Changes to a nanobody against a guanylate cyclase domain-containing protein

The target was a guanylate cyclase domain-containing protein from Actinocorallia herbida.

Target sequence, possibly a single domain: MMSIRSVETAYPVAFAEDATGAGGFLGGFAPVAPRHHTSLVAFDVCAFGAGHRDESGRFALRRDMYAAVRAAFQRAGLPWDECHREDRGDGALVVLPPDVPLHLLLDPLAHGLAREVRAGNARLRDEARLRLRAAVHCGYLYRDDHGIVGHAVNHTFRLLNAGAFQNAMALTLTDVGLLASERLYQDVTAHGPDVDTACYEPVRLECKETRTTAWLWVREGTGRWAFGRPA

Starting nanobody, numbered sequentially like the target: QVQLVESGGGLVQPGGSLRLSCAASGFTFSNYRMNWYRQVPGQGLEWVTSINSAGATSYADSVKGRFTVSRDNPKSTVSLQMNSLKPEDTGVYYCMALRFGPRIEIHWGQGTQVTVSS

Co-folded model of the target and the binder:
């Protein structure tokens, strides 16, 4: 039976309503994993295990990733210290508090990541530079004895690992890519503060016979495309 | 067959205006992000402006406030209104269509010359 805390809730089984508060505001359920509706970001370091990198190089990439991500969160007004963070070796999962405005995960985070990664890379040789992909999503998740679980986590990693996202990353020649779930993008653009939608483009994702749409942050201003200029 | 055909370039004095047009065929125009790039003498290819499939626009700092991009999906055209032209705006202007997805699609036009000279 889990205790009730400020960042945790009693573990509901379904769409339960609790007016009495027995066992906390989600009382009447025991022992359940709490369901939290919140936002999350998953990060992946491109080419982390590449053959030219030894253990020292991989350690430096991890250090540089966390430094850049922390600074980008601070710049975007995202509460880094209040997030639940799970290291994944070549990346991380970051789960935000429920009260964080979702729009911060679109423009402020994307621009912050690009700025901080570029700043960190400026003093590095090409082979030591960080390239980072980020996927952002919102939905329900819960914690059990072994970690954070739920469909929202699985979907976030599906976005992060999507072939279309990796292809777009290669095309843009940028150090940072960000892909937003349709759910998060629609919630922000339908109900939240204005976002610069010019920076986003819909991308069709295919998984076997299932198709979904996600929203790719498109960095402008360089013309540094992998494809050549017109003949 | 895919085509992008630019038009509307020419010679204009500083402070003048031009309107470029790009006519598209051979693909579903409304699904593409449309872009204008320019090849400036002595410099590489430079991004000028984009308009996404939903009609939202973005501009390079060097042209913001002077240039306006628009699209007409029924006519499959994207236009660039260029005002307060400067000699630095001289170059070949290219239309580019971009679509992300399982396969990335990029199509370029042939370019149209813009010359700003007194």
């Amino acid at each position: 039976m889990m205790s009730i805390r400020s960042v945790e809730t009693a573990y509901p089984v379904a769409f339960a309503e609790d007016a009495t508060g027995a066992g906390g505001f989600l009382g009447g359920f025991a022992p359940v994993a709490p369901r939290h509706h919140t936002s999350l970001v998953a990060f992946d370091v491109c080419a982390f295990g590449a053959g030219h990198r030894d253990e020292s190089g991989r350690f430096a990439l991890r250090r540089d990733m966390y430094a850049a991500v922390r600074a980008a969160f601070q710049r975007a007004g995202l509460p880094w210290d209040e997030c639940h963070r799970e290291d994944r070796g070549d990346g991380a999962l970051v789960v935000l508090p429920p009260d964080v405005p979702l729009h911060l995960l679109l423009d402020p985070l994307a621009h912050g990541l690009a700025r901080e990664v570029r700043a960190g890379n400026a003093r590095l040789r090409d082979e030591a530079r960080l390239r980072l992909r980020a996927a952002v999503h919102c939905g329900y998740l819960y914690r059990d004895d072994h970690g954070i679980v739920g469909h929202a986590v699985n979907h976030t990693f599906r976005l992060l690992n999507a072939g279309a996202f990796q292809n777009a990353m290669a095309l843009t020649l940028t150090d940072v890519g960000l892909l937003a779930s349709e759910r998060l993008y629609q919630d922000v653009t339908a109900h939240g503060p204005d976002v610069d939608t010019a920076c986003y483009e819909p991308v069709r994702l295919e998984c076997k016979e299932t198709r979904t749409t996600a929203w790719l942050w498109v960095r402008e201003g360089t013309g540094r495309w992998a494809f050549g200029r017109p003949a | 067959q895919v085509q992008l055909v630019e038009s509307g370039g020419g010679l204009v004095q500083p402070g003048g205006s031009l309107r470029l047009s790009c006519a598209a065929s051979g693909f579903t125009f409304s699904n593409y992000r449309m872009n204008w790039y320019r090849q400036v003498p002595g410099q590489g290819l430079e991004w000028v402006t984009s308009i996404n499939s939903a009609g939202a626009t973005s501009y390079a700092d060097s042209v913001k406030g002077r240039f306006t991009v628009s699209r007409d999906n029924p006519k499959s055209t994207v236009s660039l209104q260029m005002n307060s032209l400067k000699p630095e705006d001289t170059g070949v202007y290219y239309c580019m269509a971009l679509r992300f997805g399982p396969r990335i699609e990029i199509h370029w036009g042939q370019g149209t010359q813009v010359t700003v000279s007194s």

All structures and binding outcomes here were predicted by computer, not measured.

1. The first mutant combined R33M and L98D, and was predicted to bind far worse than the starting design. The binder's Arg33 had formed salt bridges with target Glu201 and Glu220, while its Leu98 lay against target Trp225. The model could not place the mutant reliably, but removing a positive charge and adding a negative one probably suited this acidic patch poorly.

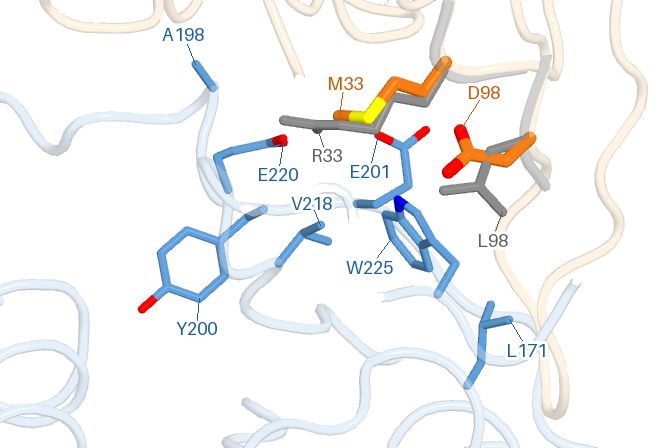
R33M and L98D laid onto the earlier pose near target Glu201, Glu220 and Trp225, with old side chains gray, new ones orange and target residues blue. Only one of the repeated predictions is pictured each time, with dashes for its possible hydrogen bonds; a bond that most other predictions lack is treated as absent in the text.

2. With M96V and F100W, predicted binding was much weaker. The binder's Met96 had no steady partner, but its Phe100 sat in a largely hydrophobic pocket that included target Ala168, Val203 and Leu216. No dependable structure emerged. Tryptophan may have been too bulky, although the changes were not tested apart.

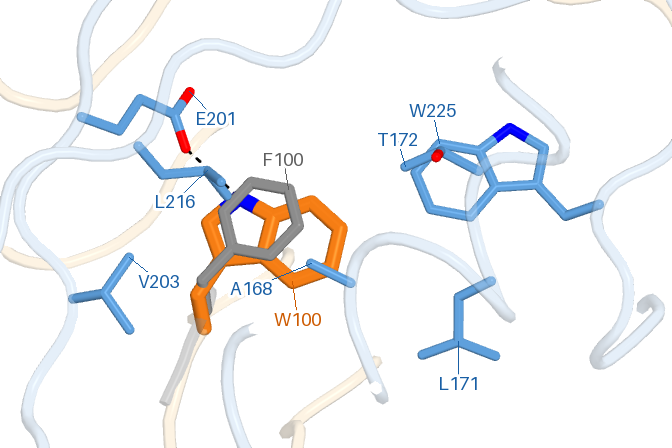
F100W among target Ala168, Val203, Leu216 and Trp225.

3. T57A alone was predicted to boost binding, and this mutant became the parent sequence. Threonine and alanine both only grazed target Ala198. Elsewhere, binder Ser58 settled against target Glu220, binder Trp47 lost its hydrogen bond to that glutamate, and binder Phe100 lost contact with target Trp225. These shifts did not clearly explain the gain.

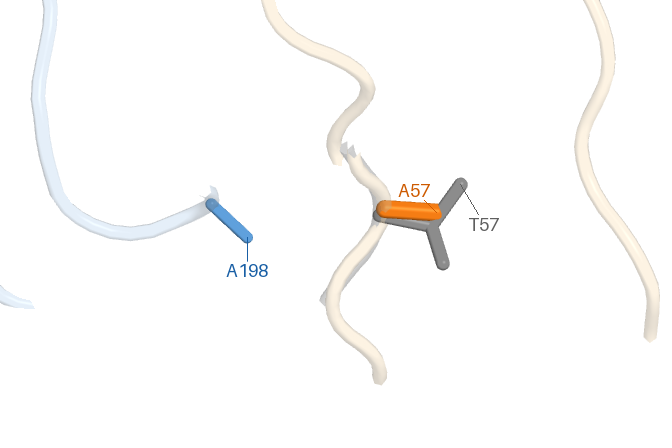
T57A beside target Ala198.

4. R33K, L98I and T104I together made the nanobody far more likely to bind, by the model, and all were carried forward. Binder Arg33 had bridged to target Glu201 and contacted Ala198 and Val218; lysine instead formed a salt bridge with target Glu220. Neither residue at position 98 made a steady contact. The smaller Thr104 stayed against target Leu171 but left Asn167 and Ala168. The new charge pairing may have helped, though no single change could be credited.

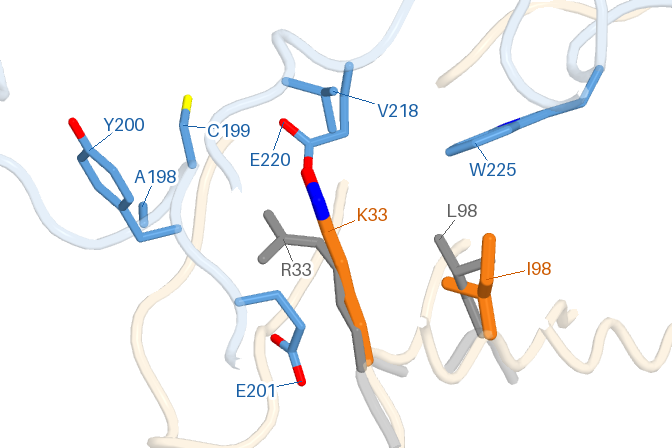
R33K and L98I with target Glu201, Glu220 and Trp225.

5. Y32N, S58K and G101V were predicted to diminish binding sharply. The original residues had only brushed the target, at Glu201, at Ala198 and around Val203 respectively, and the mutant's placement was uncertain. Such light contacts explained little, although valine may have restricted a CDR3 loop shape that glycine allowed.

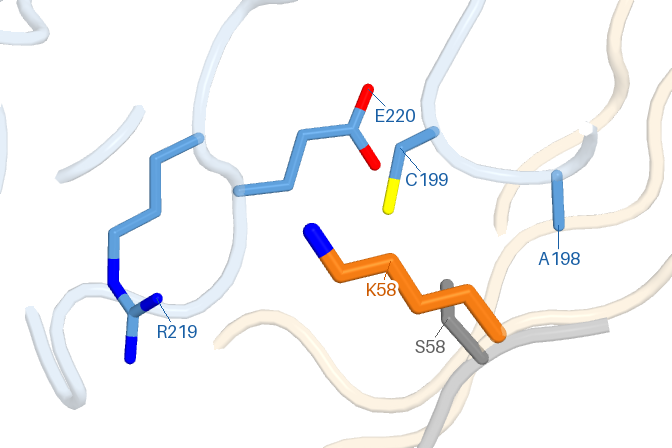
S58K near target Ala198, Arg219 and Glu220.

6. The single change N52R gave much weaker predicted binding than the parent sequence. In the binder's CDR2, Asn52 had hydrogen-bonded to the backbone of target Thr197 and Tyr200. Arginine bonded to the backbone of target Cys199 instead and leaned on Glu201, while binder Ser53 lost its backbone hydrogen bond to that glutamate. The short amide apparently fitted this stretch better than a long, charged side chain.

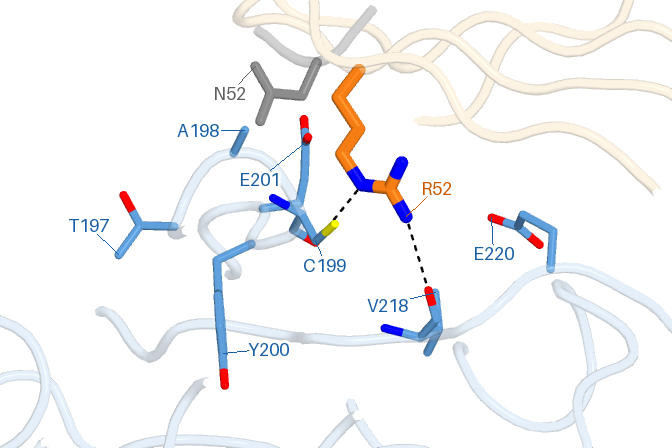
N52R alongside target Thr197, Cys199, Tyr200 and Glu201.

7. A mutant carrying Y32Q and S50D was predicted to bind far worse. Binder position 32 lost its faint contact with target Glu201, and Asp50, like the serine before it, lay at the edge of target Glu220. Binder Lys33 switched its salt bridge from Glu220 to Glu201, and binder Asn52 and Ser53 lost some of their hydrogen bonding. An added carboxylate near Glu220 plausibly upset this polar network.

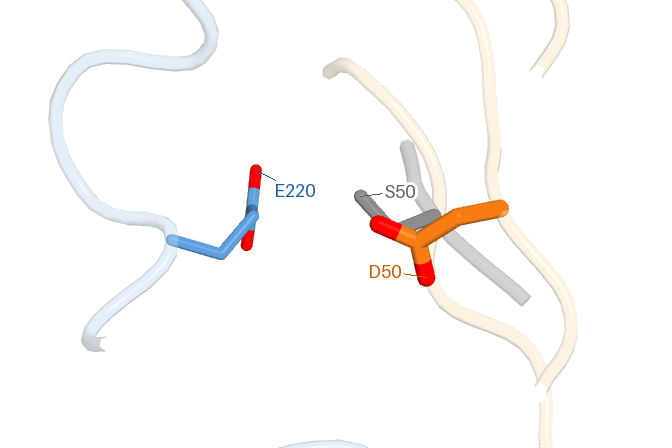
S50D next to target Glu220.

8. S53T, A57T and G101L left the nanobody much less likely to bind, by the model. The new Leu101 rested against target Pro202, Val203 and Arg204, but binder Thr53 lacked serine's hydrogen bonds to target Glu201, and the restored Thr57 had no steady partner. The binder's Lys33 salt bridge also vanished, as did its Asn52 bond to target Tyr200. The added packing seemingly could not repay the polar losses.

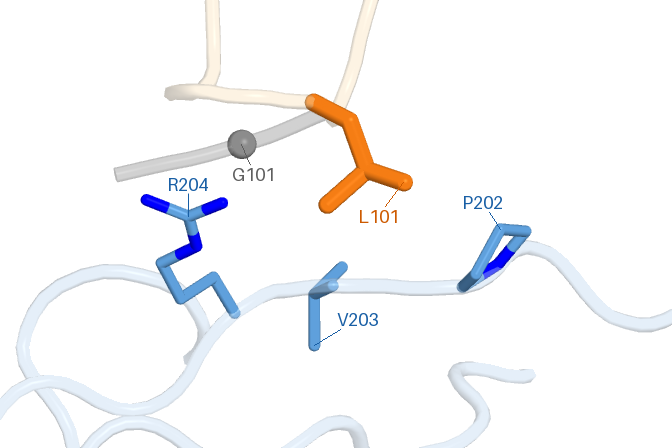
G101L near target Pro202, Val203 and Arg204, with the old binder laid onto the new pose.

9. When S53T and G101L were joined by T104I, predicted binding was again far weaker. Binder Ile104 reached target Ala168 as well as Leu171, and binder Leu101 packed as before. Yet binder positions 52 and 53 lost their hydrogen bonds, and Lys33 lost its bridge to target Glu220. The repeated pattern cast suspicion on the shared changes without separating them.

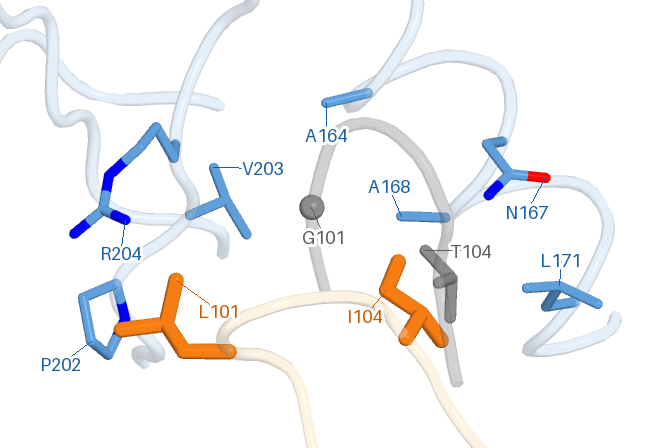
T104I and G101L with target Ala168, Leu171, Pro202, Val203 and Arg204.

10. The combination of K33Y, N35R and S53H was predicted to diminish binding greatly. It replaced the binder side chains that had held target Glu220 and Glu201, along with Asn35, which had skimmed Glu220. The model found no convincing arrangement. Larger residues may have crowded this region, despite the positive charge offered by arginine.

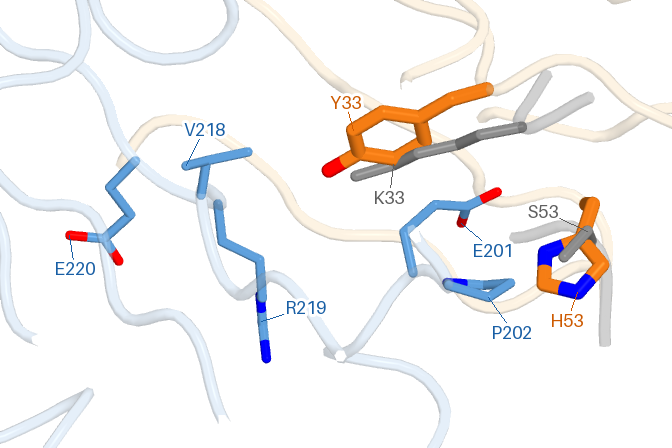
S53H and K33Y near target Glu201, Val218 and Glu220.

11. On its own, F100V produced a mutant predicted to bind far worse. The binder's phenylalanine had nestled among target Ala168, Thr172, Glu201, Val203 and Leu216, and with valine the complex could not be modelled with confidence. Hydrophobic character alone was apparently insufficient: the pocket seemed to need the ring's reach and surface.

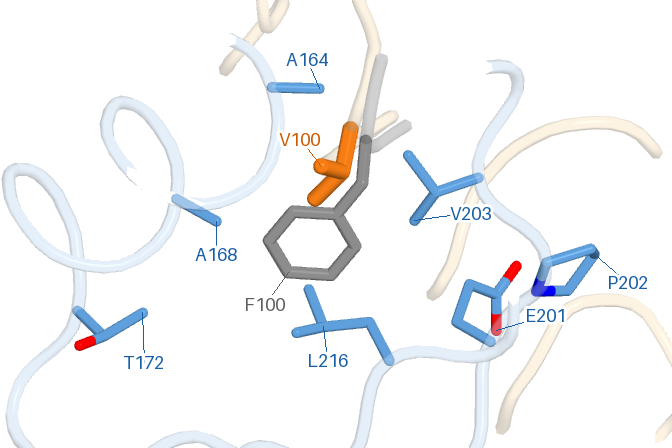
F100V among target Ala168, Thr172, Val203 and Leu216.

12. With S53T, F100Y and G101A, predicted binding was much weaker. This time binder Thr53 kept the hydrogen bonds to target Glu201, so threonine did not always break them. Binder Ala101 made the same faint contacts as glycine, and Tyr100 stayed in the pocket but lost target Thr172. Binder Pro102 also parted from target Glu206. These modest shifts did not readily explain so large a drop, though burying tyrosine's hydroxyl may have been costly.

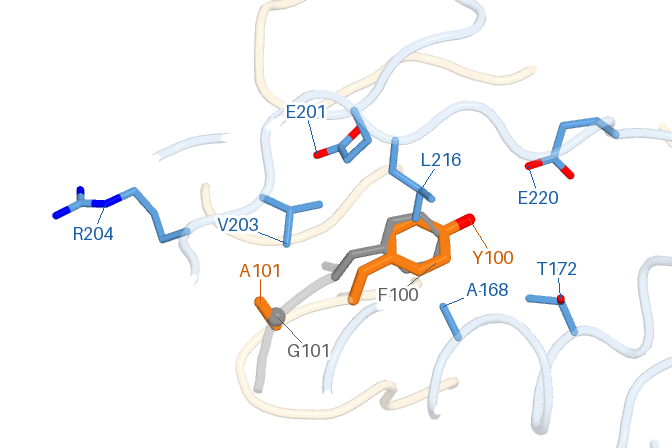
F100Y and G101A with target Ala168, Thr172, Val203 and Arg204.

13. A56R and P102E were predicted to boost binding, and both entered the parent sequence. Binder Arg56 lay against target Ala198, as alanine had. Binder Glu102 retained proline's contact with target Glu206 and added a hydrogen bond to its backbone. That bond may have outweighed repulsion between the glutamates, but neither change was tested alone.

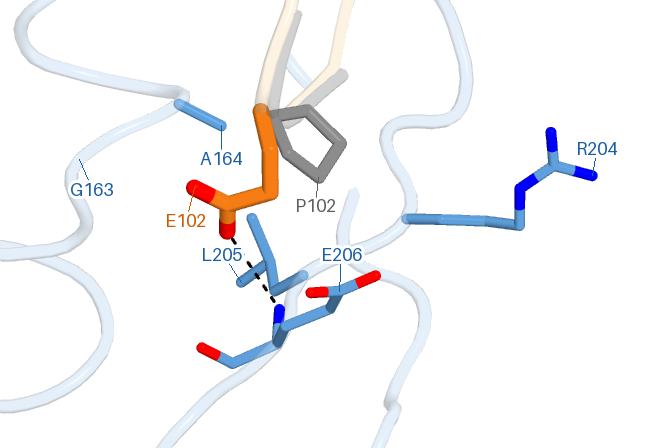
P102E beside target Arg204, Leu205 and Glu206.

14. The mutant with S58V, I98H and R103H was less likely to bind, by the model. Binder Val58 pressed against target Ala198, while position 103 still had no steady partner. Binder Ile98, which by now touched target Phe227, gave way to a histidine that met target Trp225 and hydrogen-bonded to Glu201. Binder Lys33 also gained a bridge to that glutamate, but Ser53 lost its bonds there, perhaps an unfavorable exchange.

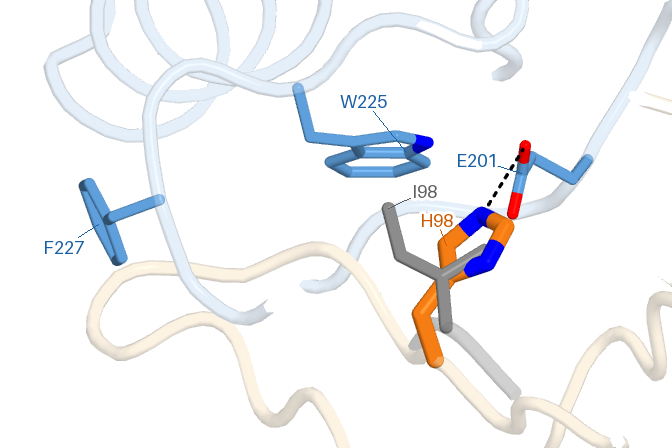
I98H with target Glu201, Trp225 and Phe227.

15. S58A left predicted binding essentially unchanged, and the parent sequence was retained. Like serine, alanine only skirted the target around Ala198, suggesting that the hydroxyl mattered little. New framework contacts, from binder Leu45 to target Gly223 and from binder Trp108 to target Trp225, brought no evident benefit.

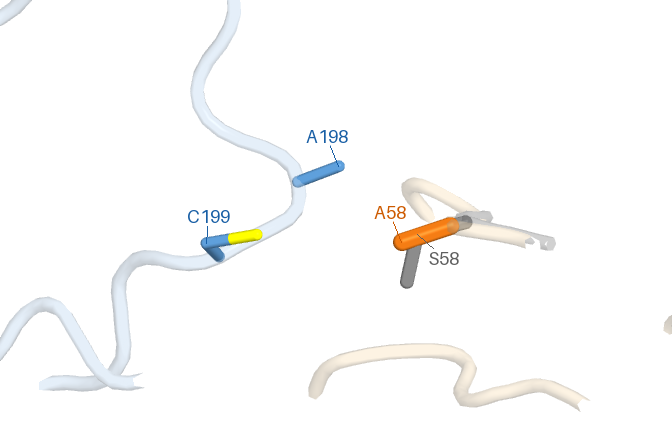
S58A near target Ala198 and Cys199.

The best design was mutant 13, which carried R33K, A56R, T57A, L98I, P102E and I104T. It was predicted to bind far better than the start, with a confidently modelled interface.

Final sequence: QVQLVESGGGLVQPGGSLRLSCAASGFTFSNYKMNWYRQVPGQGLEWVTSINSAGRASYADSVKGRFTVSRDNPKSTVSLQMNSLKPEDTGVYYCMAIRFGERTEIHWGQGTQVTVSS

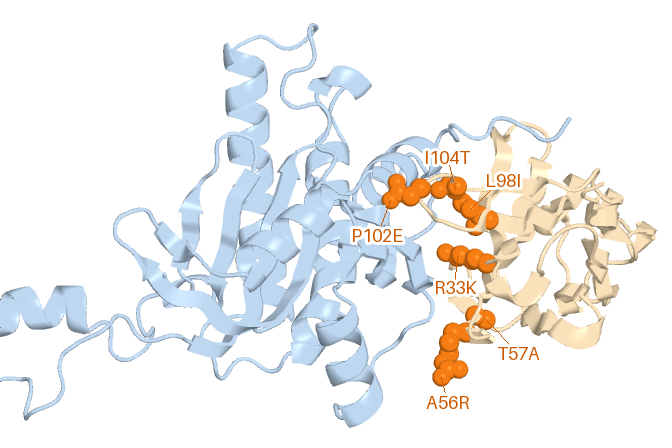
The whole final complex, with the target pale blue, the binder pale orange and side chains that differ from the start as orange spheres.

Overall, the predictions favored a polar network beside a hydrophobic anchor. The network paired binder Lys33 with target Glu220, binder Ser53 with target Glu201, and binder Asn52 with the target backbone at Thr197, Ala198 and Tyr200. The anchor was binder Phe100, in the pocket around target Ala168, Val203 and Leu216. Single changes gave the clearest support for asparagine at 52 and phenylalanine at 100, and also favored alanine over threonine at 57.

Around this core, the preferred model covered target Leu171 and Phe227 with binder Met96, Ile98, Thr104 and Ile106, added packing from the framework aromatics Tyr37, Trp47 and Trp108, and reached the backbone of target Glu206 with binder Glu102. Binder position 58 accepted serine or alanine. The predictions argued against arginine at 52 and valine at 100. Less certainly, because the changes came in groups, they also disfavored larger rings at 100, acidic residues at 50 or 98, loss of the positive charge at 33, and anything bulkier than serine at 53 or glycine at 101.